# Mutational analysis of a minibinder against a Histoplasma RanBP2-type domain-containing protein

Target sequence (possibly one domain of the protein): MVMKYFAAKILSLGSLVLLAMAYTIQMGSDVSETVKKVKYDLNGVLHVDAEGVLRSYDQEGNVIDYRRLDSNTLNNIAQLYAEENSNKLIDLWSNVDSSLIDEEQVWAPPSHLMPPSVSEADAAEQLQSANPKVFPRWWNYCNQYRCTENWECPRQDPICIRCVRSGNFTAGMCFDV

Starting minibinder, 77 residues: QSSLILYVIIVRRRRDDGDDDYEFDDDDEVFAFPANDGPVTVDVDDGRVVIRYGNEVVYTQKNDEYYEVLILKMYVV

The site combined strand, loop and helical surfaces. The binder's C-terminal strand paired with target L46 and V48, a binder loop ran alongside target Y40, and the binder's first strand lay against target L80 and Y81. All structures and binding effects described here came from prediction, not from laboratory measurement. Mutations always refer to the binder.

## Trial 1. D21I, I71V, L72V

The predicted affinity conferred by D21I, I71V and L72V exceeded that of the starting design. Binder D21 had lacked a stable contact, whereas I21 packed against target K39, D41 and I64. Removing a carboxylate near target D41 while adding nonpolar surface may have helped. Binder V72 kept target Y40 and L46 but released L42, and position 71 remained unengaged. All three mutations were carried forward.

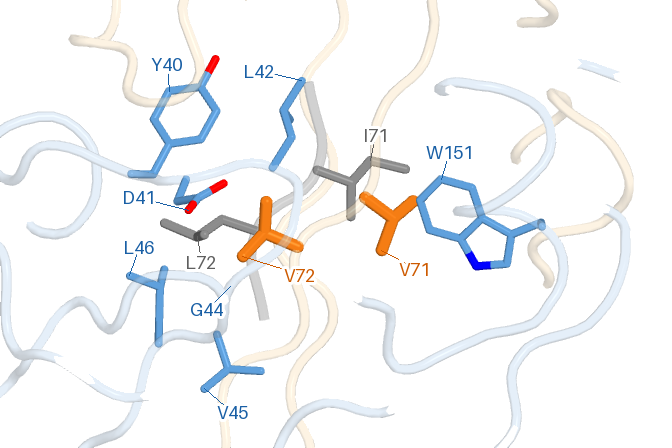
L72V and I71V near target Y40, L42 and L46, with old side chains gray, new ones orange and target residues blue. Only one of the repeated predictions is pictured each time, with dashes for its possible hydrogen bonds; some don't hold up in repeat predictions, and the text doesn't count them.

## Trial 2. I21F, F24L, V69N, Y75T

The predicted outcome of I21F, F24L, V69N and Y75T was a large loss of binding. Binder T75 preserved the strand pairing but lost tyrosine's packing on target V45 and P116, and binder L24 no longer reached target V35. Shrinking both aromatics probably left these surfaces poorly covered. Binder F21 exchanged target K39 for Y40, while position 69 made no stable contact.

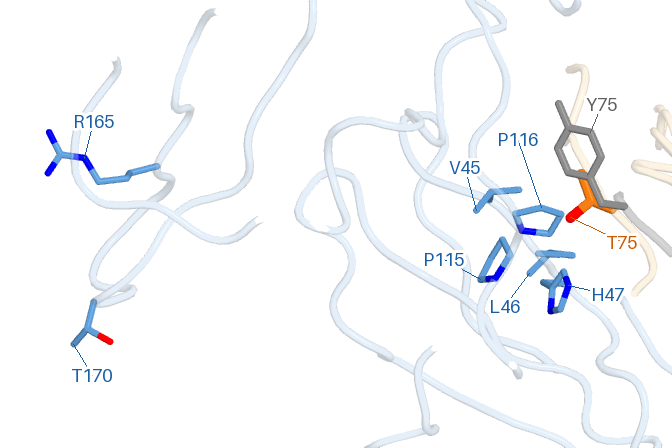
Y75T beside target V45, H47 and P116.

## Trial 3. I5L, V30H, F31M

With I5L, V30H and F31M in place, the binder was predicted to bind worse than the running best. Backbone hydrogen bonds from binder positions 5 and 30 to target Y81 and S32, respectively, disappeared, and binder M31 lost contact with target V2 and F6. Binder L4 also left target Y81, N85 and L89, suggesting that the first strand had been unseated.

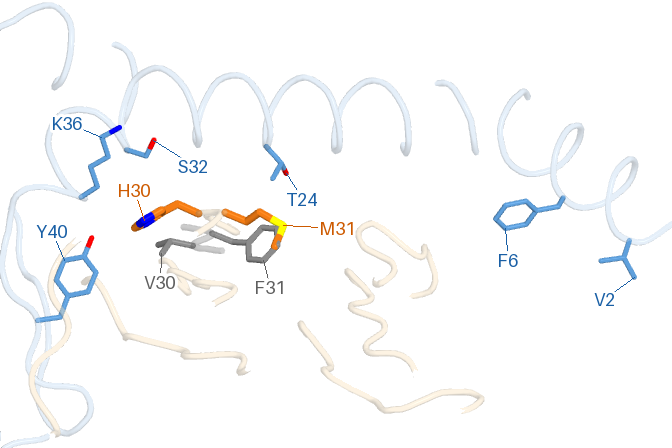
V30H and F31M with target V2, F6, S32 and K36.

## Trial 4. D37F, V77Y

D37F with V77Y was a computed loss for binding. Binder D37 had hydrogen-bonded to target A82 and N85, which phenylalanine's side chain could not do, and F37 rested on target T24 instead. Binder Y77 kept its backbone bond to target V48 but lost W93, perhaps because the ring fitted that recess less well than valine.

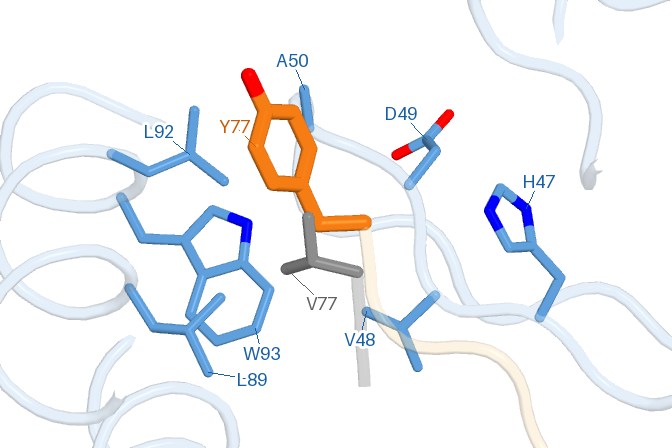
V77Y among target V48, A50, L92 and W93.

## Trial 5. L6Y, F31S, Y59S, M74I

The predicted binding call for L6Y, F31S, Y59S and M74I was a large loss. The binder adopted a different pose, with position 6 moving from target L80 and Y81 to V31. The serines gave up aromatic packing near the target's N terminus, while binder I74 retained target L46 and added V35. The rearrangement obscured individual contributions.

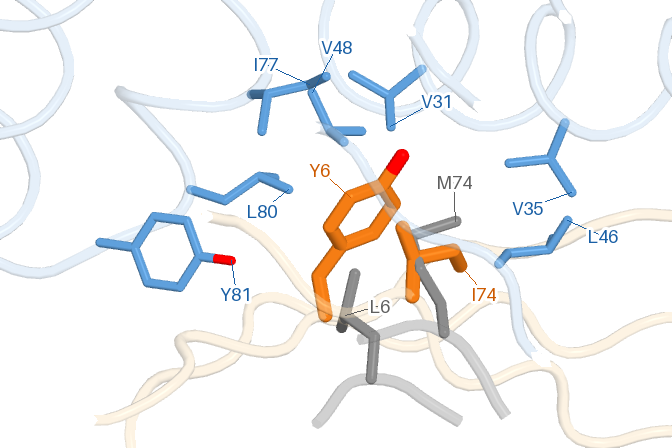
M74I and L6Y near target V31, L46, L80 and Y81, with the old binder superposed on the new pose.

## Trial 6. R12E, F31D, V58A, N63L

The modelled affinity conferred by R12E, F31D, V58A and N63L trailed that of the running best by a wide margin. Binder E12 lost arginine's hydrogen bond to target Y40, and binder I10 also left that ring, so weakening of this patch was a plausible cause. Binder A58 lost target F6 and M21, and binder D31 traded nonpolar packing for a backbone bond to target S32. Position 63 remained unengaged.

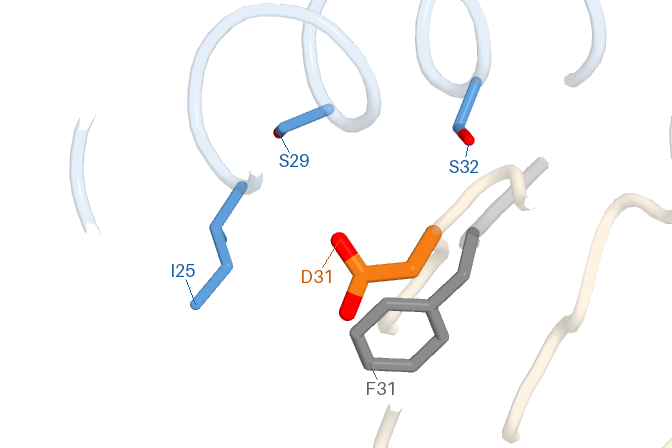
F31D near target I25, S29 and S32, with the old binder superposed.

## Trial 7. N36D, L70H

The computed outcome of N36D and L70H was no real change in binding. Binder H70 kept target L42 and added packing and a hydrogen bond to Y40, while binder D36 only grazed target N85. Losses elsewhere, including binder L6 on target Y81, may have offset the additions. The running best was retained.

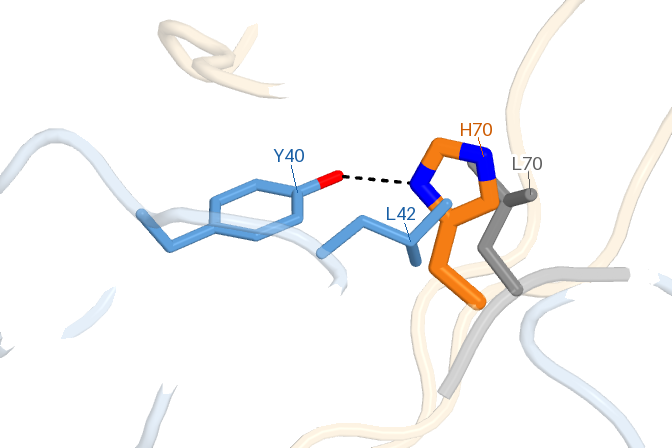
L70H beside target Y40 and L42, with the old binder superposed.

## Trial 8. D20S, A32V, G38E, K73R

Carrying D20S, A32V, G38E and K73R, the binder was expected to bind better. Binder D20 had merely brushed the target loop, but S20 hydrogen-bonded to target D41 and paired backbones with L42, plausibly aided by relief of charge repulsion. Binder V32 extended alanine's contact with target V31 to G28 and S32. Binder R73 added a salt bridge to target E125, and binder E38 contributed little contact.

Binder F31 left target V2 and F6, suggesting that those contacts were dispensable. All four mutations were kept, with their separate contributions unresolved.

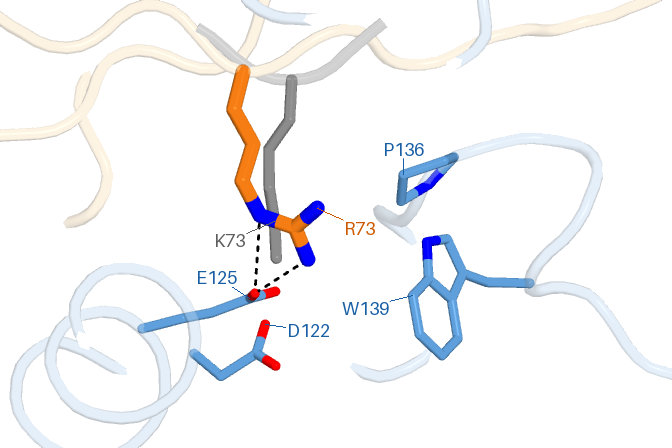
K73R near target D122 and E125, with the old binder superposed.

## Trial 9. V8F, R14F, R15L

The combination of V8F, R14F and R15L was a predicted loss for binding. Binder F8 gained packing on target V31 and V35, but neither arginine replacement found a partner. Binder I10 and R12 lost target Y40, and binder S20 lost its bond to target D41. Disturbance of this region may have outweighed the new packing.

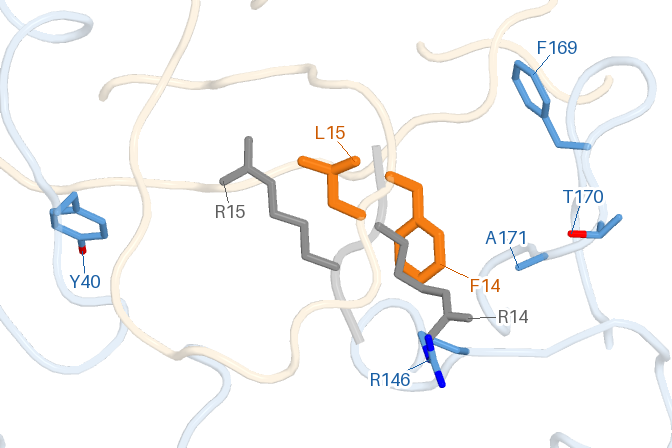
R14F and R15L with target Y40, F169 and T170.

## Trial 10. Q1E, I10S, V42A

The modelled binding call for Q1E, I10S and V42A was a loss. Binder I10 had packed on target Y40, which the small, polar serine failed to do. Binder positions 1 and 42 had no stable target contact before or after, although V42A might have loosened the binder's own fold.

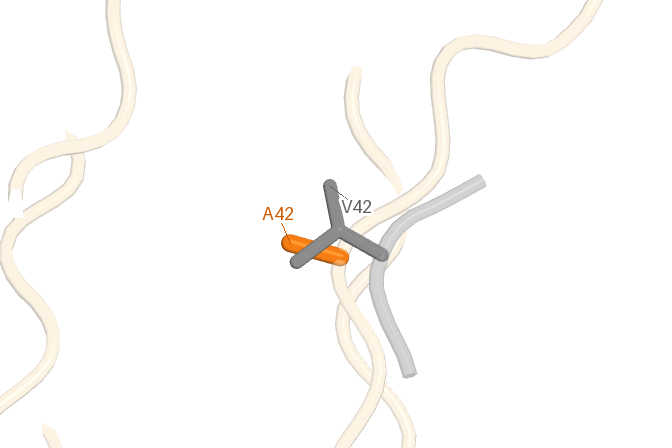
V42A, with the old binder superposed and no target residue close enough to draw.

## Trial 11. S20R, L70D

The predicted affinity conferred by S20R and L70D roughly equalled that of the running best. Binder R20 kept the backbone pairing with target L42 and formed salt bridges to D41 and E60. Binder D70 retained target L42 and hydrogen-bonded to Y40. The cost of desolvating these charges may have cancelled their benefit, and neither was kept.

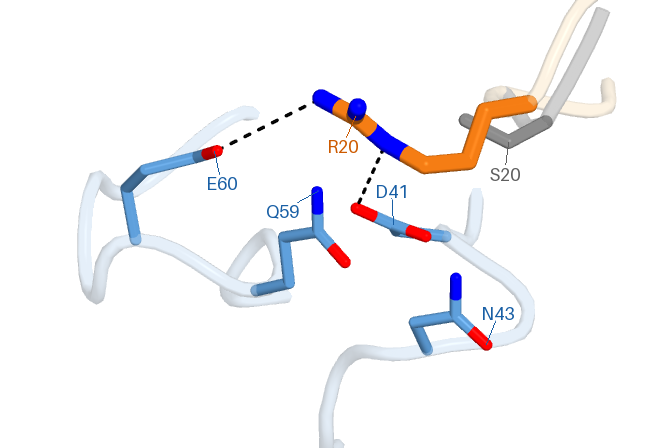
S20R near target D41, Q59 and E60, with the old binder superposed.

## Trial 12. L70P, V71T

The expected outcome of L70P and V71T was a gain in binding. Binder P70 packed on target L42 as leucine had, and binder T71 lost a marginal contact with target V134. The contacts did not explain the gain, although proline may have stiffened the loop preceding the C-terminal strand. Both mutations entered the running best.

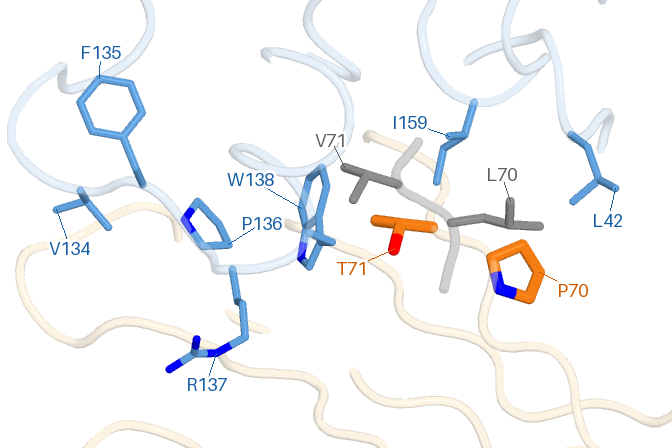
L70P and V71T near target L42 and V134.

## Trial 13. I5L, I10V, R12E, V42A

With I5L, I10V, R12E and V42A introduced, the binder was predicted to bind far worse. The shorter binder V10 scarcely reached target Y40, and binder E12 hydrogen-bonded to Y40 but lost arginine's packing on target L42. An acid may also have been unfavorable near target D41. Binder L5 kept its backbone bond to target Y81, and binder position 42 stayed outside the interface.

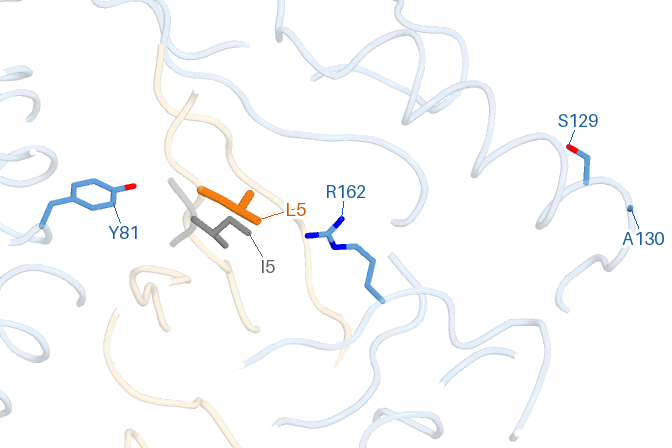
I5L near target Y81.

## Trial 14. V32L, V58I, R73K

V32L, V58I and R73K together were binding-neutral in the prediction. Binder L32 lost target G28, whereas binder I58 added target M21 to its contact with I25, possibly compensating. Binder K73 formed a salt bridge to target E125 that R73 no longer showed, so this pairing did not require arginine. The running best was unchanged.

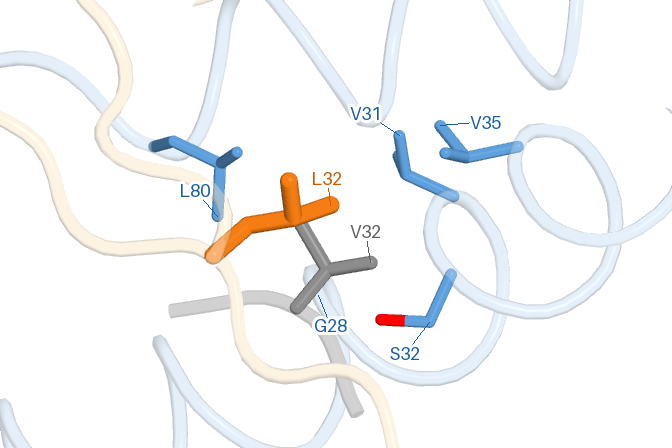
V32L against target G28, V31 and S32.

## Trial 15. Y22F, D25E, V32I

The computed binding call for Y22F, D25E and V32I was a loss. Binder F22 preserved tyrosine's contacts with target Y40 and L42, and position 25 still only skimmed target K36. Binder I32 exchanged target G28 for V35, and binder P34 left target T24. Because G28 and T24 contacts also vanished in the neutral trial 14, they did not readily explain this result.

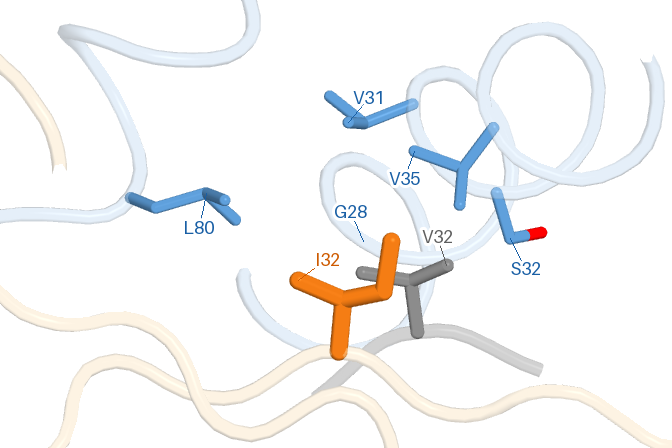
V32I against target G28, V31, S32 and V35.

## Trial 16. I5L, P70H

The modelled affinity conferred by I5L and P70H approximately matched that of the running best. Binder L5 retained the backbone bond to target Y81, suggesting that I5L alone had not caused the earlier losses. Binder H70 kept target L42 and engaged Y40, again without net benefit. Neither mutation was kept.

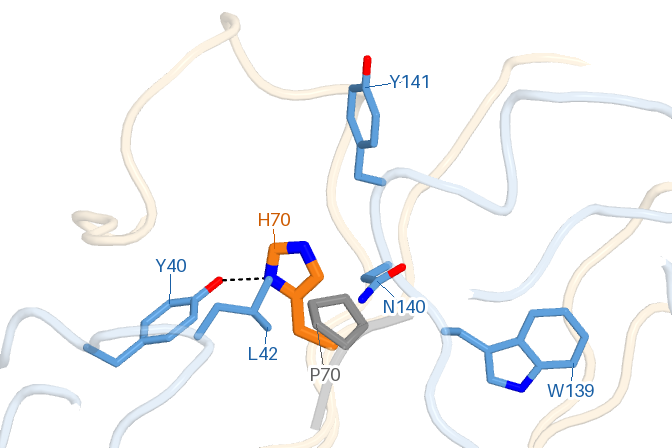
P70H beside target Y40 and L42, with the old binder superposed.

## Final design and target preferences

The best design came from trial 12 and incorporated the mutations of trials 1 and 8. It was predicted to bind far better than the starting design, with a confidently modelled interface.

Final sequence: QSSLILYVIIVRRRRDDGDSIYEFDDDDEVFVFPANDEPVTVDVDDGRVVIRYGNEVVYTQKNDEYYEVPTVRMYVV

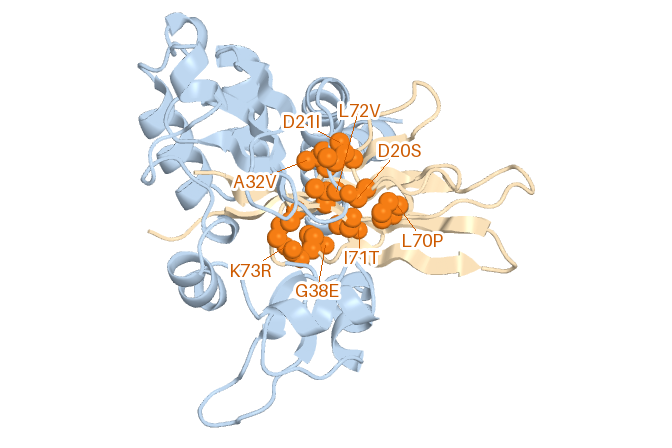
The final complex, with the target pale blue, the binder pale orange and side chains differing from the start as orange spheres.

The predictions favored a binder strand paired with target L46 and V48, carrying an aromatic at position 75 over target V45 and P116, and valines at 76 and 77 against target L89, L92 and W93. Binder L4 and L6 supplied aliphatic packing on target Y81, while F24 and a compact V32 covered the target helix spanning G28 to K36.

Around target Y40, D41 and L42, the favored arrangement was binder I10, R12 and Y22, with serine or arginine at 20, isoleucine at 21 and proline or histidine at 70. Since mutations came in groups, these preferences remained inferences. The predictions argued against shortening binder I10, placing acids at 12, 20 or 21, shrinking the aromatics at 24 and 75, or enlarging V77, and additional polar contacts did not reliably improve modelled binding.